# An antibody against a Nif11 domain-containing protein

How does a binder grip a surface where lysines crowd beside aromatic rings and a glutamate? Charged groups give up their water reluctantly, while rings favor close, dry packing. That is the problem posed by this patch of helices and loops on a bacterial Nif11 domain-containing protein. All structures and binding effects here are computed, not measured.

Target sequence: MSMKISGLDNLSKKLNKIKKSAEKIHGNHSVPITEFFNNEFMCKYSKFKSFGEFADKSGFDFSDIESINDAELDAFICKKTSFSSWEEMKSAAAKDWALKQLEF

Starting antibody Fv: VH: EVKLEESGGGLVQPGGSMKLSCATSGFSGNPPYIDWVRQSPEKGLEWVAEIFIGTDTTATYYAESVKGRFTISRDDSKRRVYLQMNTLRAEDTGIYYCTGSELGSTANKYWGQGTLVTVSA VL: DVVMTQTPLSLPVSLGNQASISCRSSQSLSPGNGEKHLHWYLQKPGQSPKLLIYKVSNRASGVPDRFSGSGSGTDFTLKISRVEAEDLGVYFCSQGFSEPPTFGSGTKLEIK

Folding the sequences together gives this model.
């Protein structure tokens, strides 16, 4: 059982890192949002080359995310990206960022 | 019943201007996204422009081939979407369709009958 | 831009036979469930295009179950199990994932 225990510990560390990264994206003001939504991520999963272009073309004010209508934001995400919602997009970005922190 | 009806096409000389109109009806409110798609023998189906109207925001999107020359707009009181086309070129010739999608979809579910734009000297 | 390549460009088929139309994208649509932006349209002679299949495999309202879509990544297929006379027209695939949204050049289904 030592190998399974060792693998579970490593997985738990990765999951905690991902959770912490998602908390940084979700409603936080201490980490630049472009660190998670970098140009590689935006080009891979959206119609846009950068988060700046994404935000500008959306017409939403992403400096005040809580004031954005949830249904309209999710519709924009669903139409302009590979994701079904803003929450899904944030989770994917946090996952990609966390994997890079694990030096893969 | 959702209906889209285009109008305003016709013959125009290169460098001229034309304004297309799309009447929207049968939606349970103003549709959040309306697109213009054109069709020609040379290029087939080609996306032209899109407008999004939300509660507090308006966003417009254009194909590179029409940026700076075409303007999409909406008049909610008349339930119409417009495509103002300036500095027209021969390659803008085609049938222009007004299209709509359901919320969050990229599928063009609703299509008008099309209006013909001919740009010729 | 993402180029959508359809084959064949012309497809003559006898009534009752199966038809198969291929659509290949110049870049993968797999990232982030991007296949949900892969759609198929039918344009009958003298008509506007009509949505046939959305999100790879979902039939639009009123579309008979003899139509089916499949595929992933760069390769997508539309099948008609038993071609009927009303199926005559040009079939287009499209991607709405990458800007600008783009359409295939079309496959003309011809009844023998």
């Amino acid at each position: 059982m030592s190998m399974k225990i060792s693998g579970l510990d490593n997985l738990s560390k990765k999951l905690n890192k991902i959770k912490k990264s998602a908390e940084k994206i979700h409603g936080n003001h201490s980490v630049p949002i472009t660190e998670f939504f970098n140009n590689e991520f935006m080009c891979k999963y959206s119609k846009f080359k950068s988060f700046g272009e994404f935000a500008d073309k959306s017409g939403f004010d992403f400096s005040d995310i809580e004031s954005i209508n949830d249904a309209e934001l999710d519709a924009f995400i669903c139409k302009k990206t590979s994701f079904s919602s803003w929450e899904e997009m944030k989770s994917a970005a946090a996952k990609d960022w966390a994997l890079k922190q694990l030096e893969f | 019943e959702v209906k889209l009806e285009e109008s305003g096409g016709g013959l125009v000389q290169p460098g001229g201007s034309m304004k297309l109109s799309c009447a929207t009806s049968g939606f349970s409110g103003n549709p959040p996204y309306i697109d213009w798609v054109r069709q020609s023998p040379e290029k087939g189906l080609e996306w032209v422009a899109e407008i999004f109207i939300g509660t507090d925001t308006t966003a417009t999107y254009y194909a590179e081939s029409v940026k700076g020359r075409f303007t999409i707009s909406r008049d909610d009181s008349k339930r119409r979407v417009y495509l103002q086309m300036n500095t027209l070129r021969a390659e803008d010739t085609g049938i222009y369709y007004c299209t709509g999608s359901e919320l969050g979809s990229t599928a063009n579910k609703y299509w008008g009958q099309g209006t013909l734009v001919t740009v010729s000297a | 831009d993402v180029v959508m390549t359809q084959t064949p460009l012309s497809l003559p088929v006898s009534l009752g036979n199966q038809a198969s139309i291929s659509c290949r994208s110049s870049q993968s649509l797999s990232p982030g469930n991007g296949e949900k932006h892969l759609h198929w349209y039918l344009q009958k002679p003298g008509q506007s295009p009509k949505l046939l299949i959305y999100k790879v495999s979902n039939r639009a309202s009123g579309v008979p179950d003899r139509f089916s879509g499949s595929g992933s990544g760069t390769d997508f297929t539309l099948k008609i199990s038993r071609v009927e006379a009303e199926d005559l027209g040009v079939y287009f695939c499209s991607q709405g994932f990458s800007e600008p949204p783009t359409f295939g050049s079309g496959t003309k289904l011809e009844i023998k």

Numbering runs sequentially along each chain. Antibody residues are labelled heavy or light, and all others belong to the target. Each mutant is built on the baseline, the best design so far, and compared with it.

## The heavy loops and CDR-L3

Is heavy D56S predicted to harm binding?

Result: No, it is neutral. The CDR-H2 aspartate only grazes target E72, and serine finds no lasting partner. Heavy F52 and T55 gain packing on E72, while light G96 loses a backbone hydrogen bond to K47. The baseline stays.

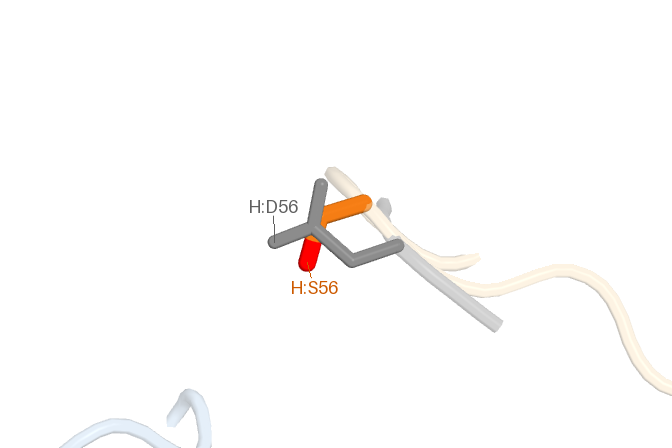
Heavy D56S, with the old side chain gray and the new one orange; target residues, blue in these close-ups, are too distant to appear here. Here and below, any dashes link polar atoms that lie close in one sampled model; a bond that most other predictions lack is treated as absent in the text.

Does heavy Y33L with light F97N leave predicted binding better or worse?

Result: Worse. In the baseline, heavy Y33 lies against target K79, and light F97 against Y45, T81 and S82. The mutant cannot be placed reliably. Losing two aromatic rings probably costs packing, though their shares cannot be separated.

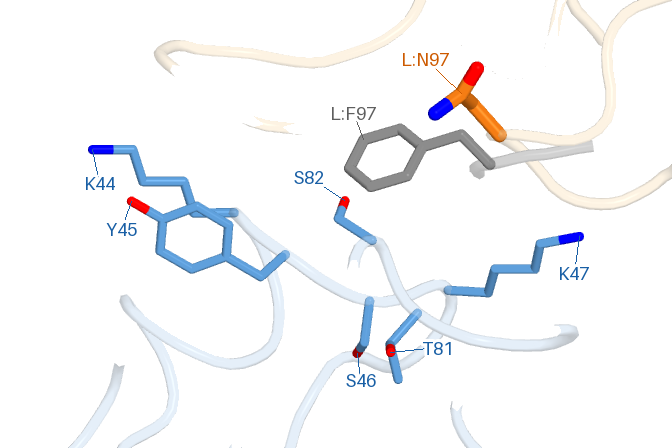
Light F97N near target Y45, K47, T81 and S82.

How does heavy Y33E compare with the baseline in predicted affinity?

Result: It falls short, with no dependable pose. Glutamate looks like a natural partner for target K79, but heavy D35 and E50 already form salt bridges with that lysine. A ring against its hydrocarbon stem seems more useful than another acid.

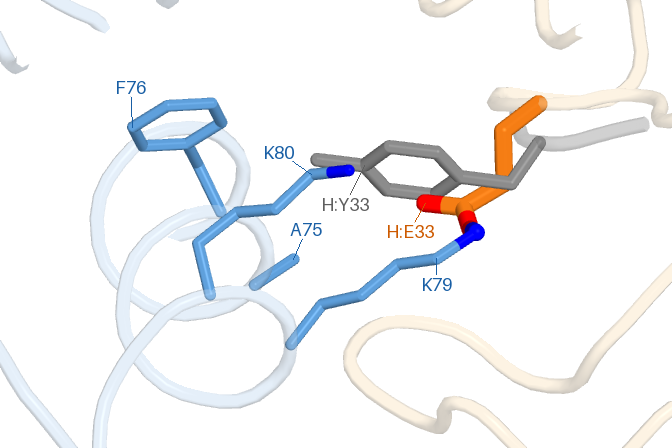
Heavy Y33E near target A75, F76, K79 and K80.

Light E99R: keep or toss?

Result: Toss; predicted binding worsens. The CDR-L3 glutamate rests against target K47. The mutant's placement is uncertain, but a positive arginine beside that lysine would plausibly be repelled.

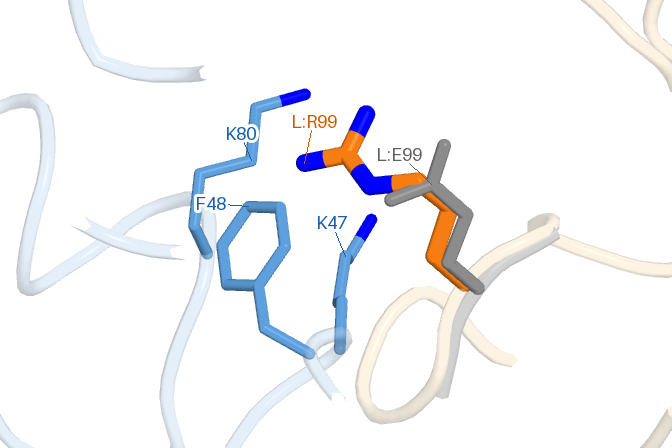
Light E99R, laid onto the earlier design's pose, near target K47, F48 and K80.

Should heavy P32Y with heavy G54A be considered a gain-of-binding mutant?

Result: Yes, it gains predicted binding and becomes the baseline. Position 32 makes no stable target contact as either residue. Alanine 54 packs against target E72, which glycine only brushed, and heavy P31 and F52 gain packing on E72 and F76, respectively. The added methyl may improve the fit, but neither mutation is tested alone.

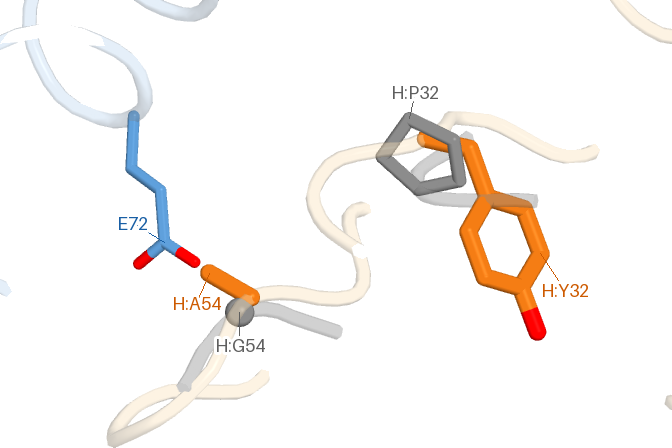
Heavy G54A and P32Y with target E72.

Should heavy F52Y be avoided?

Result: Yes, predicted binding drops. The phenylalanine nestles against target F60 and F76, whereas the tyrosine mutant has no trustworthy pose. A hydroxyl may be costly to bury among these nonpolar rings.

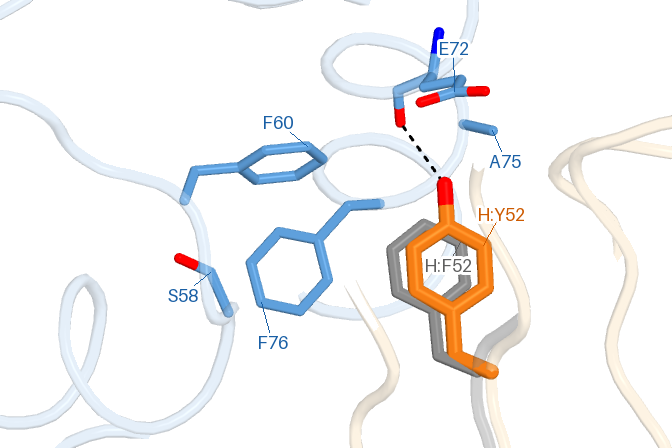
Heavy F52Y near target F60, E72, A75 and F76.

Is light G96E deleterious to modelled binding?

Result: No, it is neutral, and the baseline stands. Both residues hydrogen-bond to target K47 through their backbone, and the new acid forms no salt bridge. Light K36 loses its bond to the F83 backbone. Being near a lysine does not guarantee a charge pair.

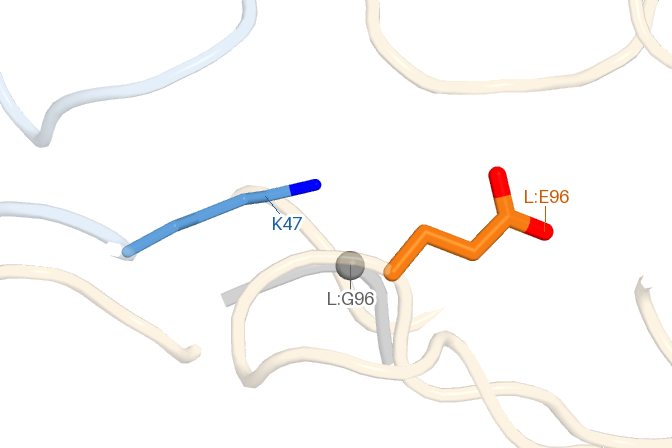
Light G96E beside target K47.

Does heavy P31R make predicted binding better or worse?

Result: Much worse. Proline sits against target E72 and A75. Arginine might be expected to pair with E72, yet no reliable pose emerges. The compact, rigid proline may both fit this helix and shape CDR-H1.

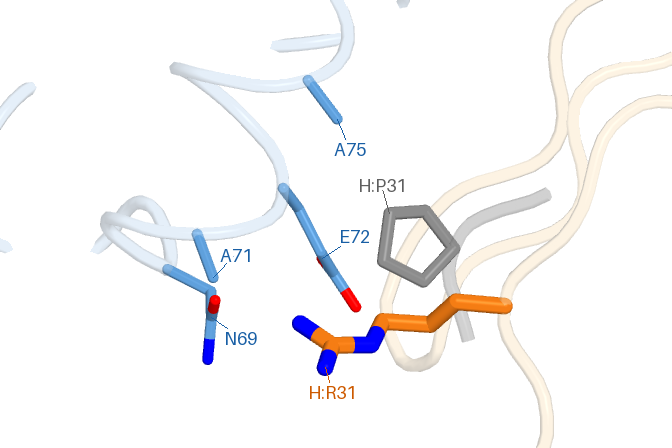
Heavy P31R near target N69, A71, E72 and A75.

How does heavy F52P with light E99Q compare in predicted affinity?

Result: It falls far short, and its pose is uncertain. The pair removes the ring against target F60 and F76 and the negative charge beside K47. Either loss could matter, and proline may also distort CDR-H2.

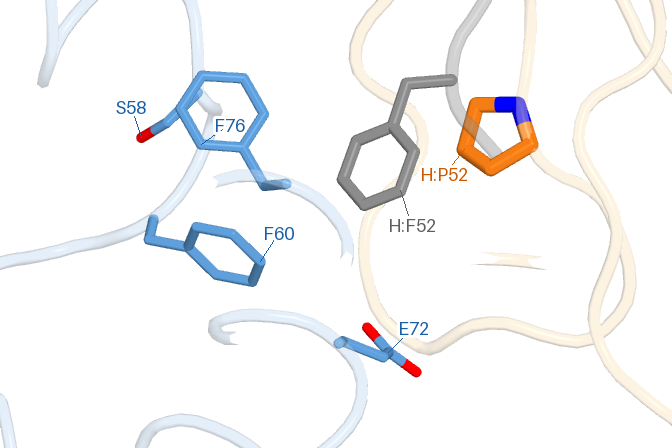
Heavy F52P near target S58, F60, E72 and F76.

## Around target E72, K79 and S82

Heavy D35E with light G32D: keep or toss?

Result: Either would do, as predicted binding is about equal; the baseline stays. Heavy E35 retains the salt bridge to target K79, but heavy E50 and S101 lose their bonds to it. Light D32 keeps the backbone bond to S82 and adds packing on Y45. Light N33 and K36 gain hydrogen bonds to E88 and S84, respectively, while K36 stops packing on S82. The changes may cancel.

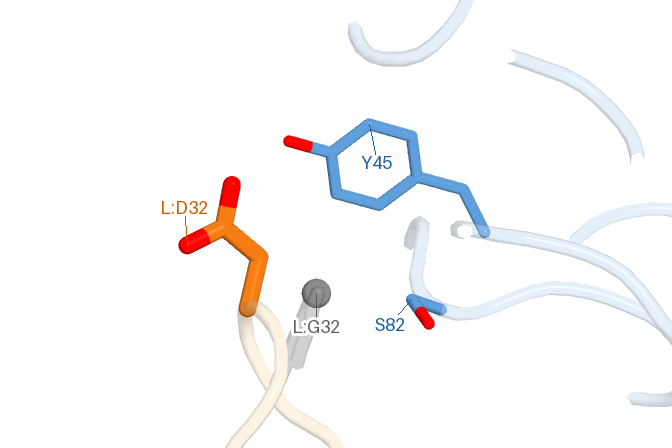
Light G32D beside target Y45 and S82.

Is heavy D56S a gain-of-binding mutation on the present baseline?

Result: Yes, it gains predicted binding and is carried forward. Where aspartate barely reached target E72, serine makes backbone and side-chain hydrogen bonds, and heavy F52 adds packing on A75. This mutation was neutral before heavy P32Y and G54A, so those may position the loop to let serine reach the acid.

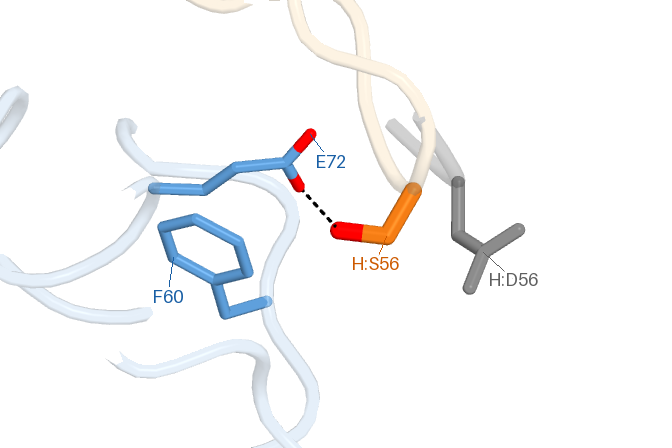
Heavy D56S near target F60 and E72.

Should light H37F be avoided?

Result: No, it boosts predicted binding and joins the baseline. Histidine only skims target C78 and T81, while phenylalanine packs against K79 and T81, probably suiting their hydrocarbon portions better. Light K36 trades a hydrogen bond to the S82 backbone for bonds to the C78 and T81 backbones. Heavy S101 loses its bond to K79.

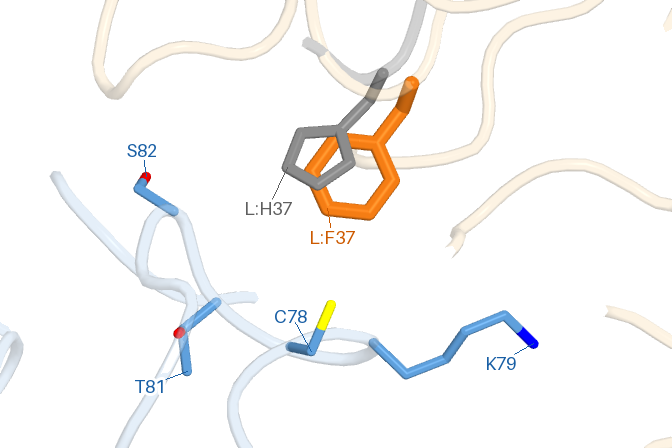
Light H37F near target C78, K79, T81 and S82.

## The heavy loops and CDR-L1

Are heavy P31Y, T55N and L103Y together predicted to be deleterious?

Result: Yes. Heavy Y31 packs on target A71 and E72 instead of E72 and A75. Heavy N55 keeps the backbone bond to E72 but loses threonine's side-chain bond. Heavy Y103 packs on D74 and A75, where leucine hardly touched A75. At K79, heavy S101 regains its bond and heavy D35 loses its salt bridge. The added bulk apparently fails to compensate, though no single mutation can be blamed.

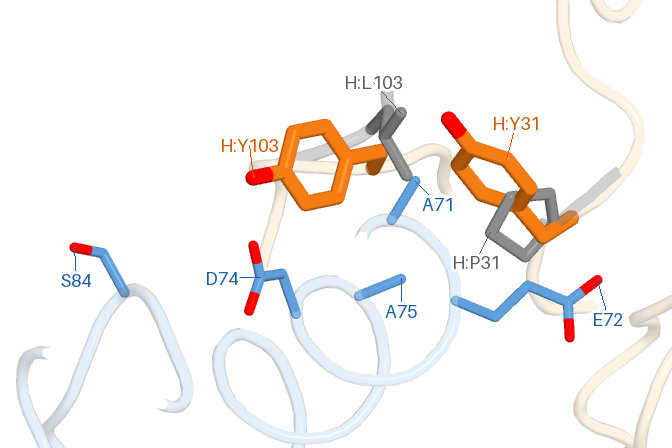
Heavy P31Y and L103Y near target A71, E72, D74 and A75.

Does heavy S105G leave predicted binding better or worse?

Result: Neither, so it is not adopted. Both residues make only glancing contact with target C78 and K79, suggesting that the hydroxyl contributes little. Light E99 also loses its packing on K47.

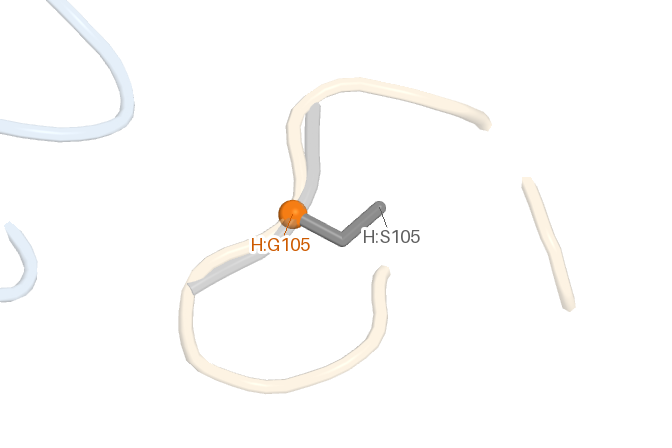
Heavy S105G, with no target residue close enough to be drawn.

How does the mutant combining heavy F52Y, heavy A59P and light K36Y compare in predicted affinity?

Result: It falls far short. Heavy Y52 bonds to the target E72 backbone and keeps A75 and F76, but leaves F60. Heavy P59 packs on S58, which alanine only brushed. Light Y36 loses lysine's bonds to the C78, T81 and F83 backbones.

Elsewhere, light P31 gains packing on Y45 and light E99 a salt bridge to K80, while the heavy D35–K79, heavy T57–G59 and light G32–S82 bonds disappear. Heavy F52Y was already unfavorable alone, and losing the light K36 network probably adds to the cost.

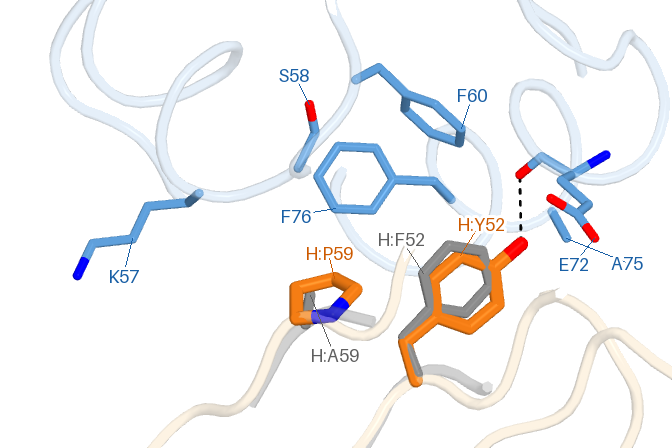
Heavy F52Y and A59P near target S58, F60, E72 and F76.

Light N33L: keep or toss?

Result: Either; predicted binding is essentially unchanged, and the baseline stays. Asparagine scarcely meets target S82, whereas leucine covers Y45, S46, T81 and S82. However, light F97 comes off Y45 and S46, and light G32 loses its backbone bond to S82. Leucine seems largely to replace existing contacts.

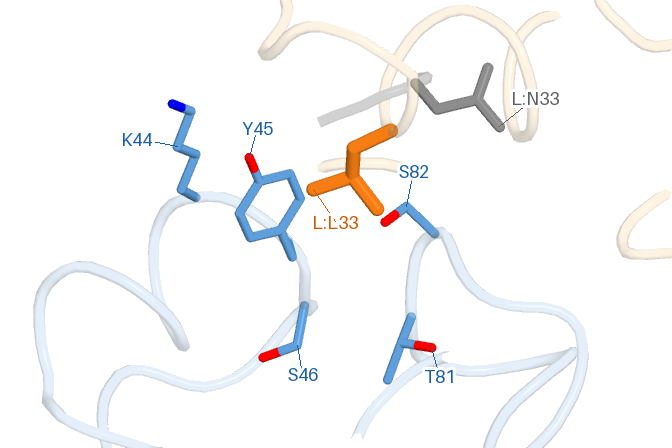
Light N33L near target Y45, S46, T81 and S82.

Should light G32A be considered a gain-of-binding mutation?

Result: No, it is predicted to be neutral and is left out. Alanine keeps the backbone bond to target S82 and adds packing on Y45, which light F97 gives up. K79 loses its contacts with heavy D35 and light F37. The methyl appears to bring no net benefit.

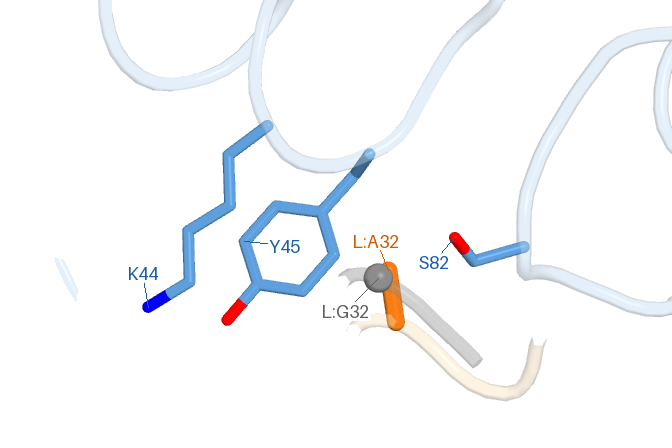
Light G32A near target K44, Y45 and S82.

Should the combination of heavy L103A, heavy T106V and light N33L be avoided?

Result: No, it boosts predicted binding and becomes the baseline. Before and after, heavy position 103 only grazes target A75, and heavy 106 only grazes C78 and K79. Light L33 packs on Y45, S46 and T81, while light F97 leaves Y45 and light G32 loses its S82 bond. At K79, the heavy S101 bond returns and the heavy D35 salt bridge goes.

Since light N33L alone was neutral, the gain seems to need at least one of the CDR-H3 mutations. Their contacts do not explain it.

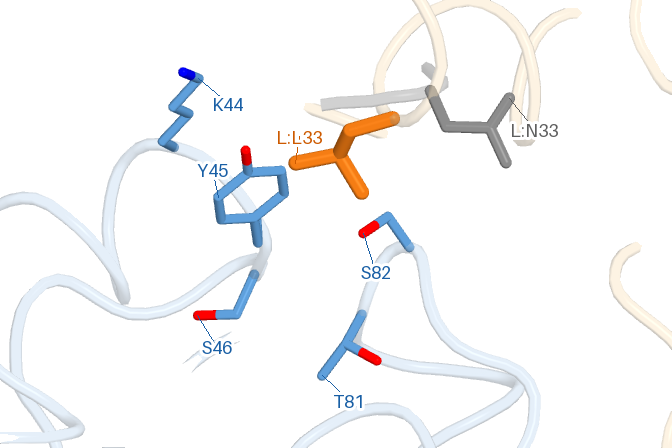
Light N33L near target K44, Y45, S46, T81 and S82.

## The whole interface

The best design carries heavy P32Y, G54A, D56S, L103A and T106V, with light N33L and H37F. It is predicted to bind far better than the starting antibody, and its interface is modelled with confidence.

Final sequence: VH: EVKLEESGGGLVQPGGSMKLSCATSGFSGNPYYIDWVRQSPEKGLEWVAEIFIATSTTATYYAESVKGRFTISRDDSKRRVYLQMNTLRAEDTGIYYCTGSEAGSVANKYWGQGTLVTVSA VL: DVVMTQTPLSLPVSLGNQASISCRSSQSLSPGLGEKFLHWYLQKPGQSPKLLIYKVSNRASGVPDRFSGSGSGTDFTLKISRVEAEDLGVYFCSQGFSEPPTFGSGTKLEIK

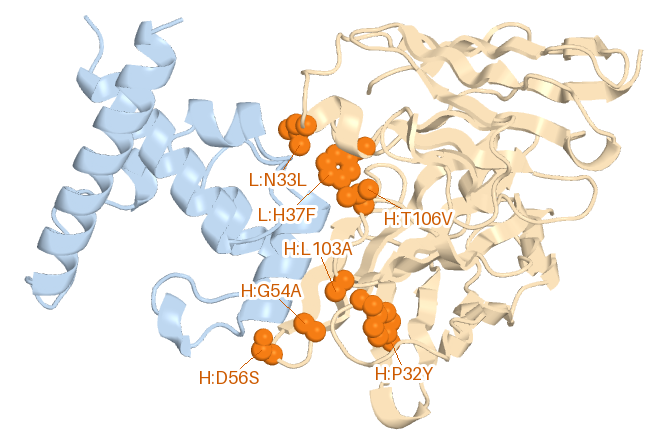
The final complex, with the target pale blue, the binder pale orange and side chains that differ from the start as orange spheres.

What does this target want? Around K79, the predictions favor aromatic rings at heavy 33 and light 37. The best design also pairs heavy E50 with K79 and K80, while the heavy D35 salt bridge appears dispensable. Target F60, A75 and F76 suit phenylalanine at heavy 52. E72 suits compact neighbors at heavy 31 and 54, with hydroxyls at heavy 55 and 56.

On the light chain, the favored design keeps K36 bonded to the backbones of C78, T81 and F83, and E99 paired with K47. Light 32, light 96 and heavy 105 tolerate the substitutions tried.

The predictions argue against arginine at heavy 31 or light 99, glutamate at heavy 33 and tyrosine at heavy 52. They favor preserving close packing and well-placed hydrogen bonds over adding a charge simply because an opposite one lies nearby.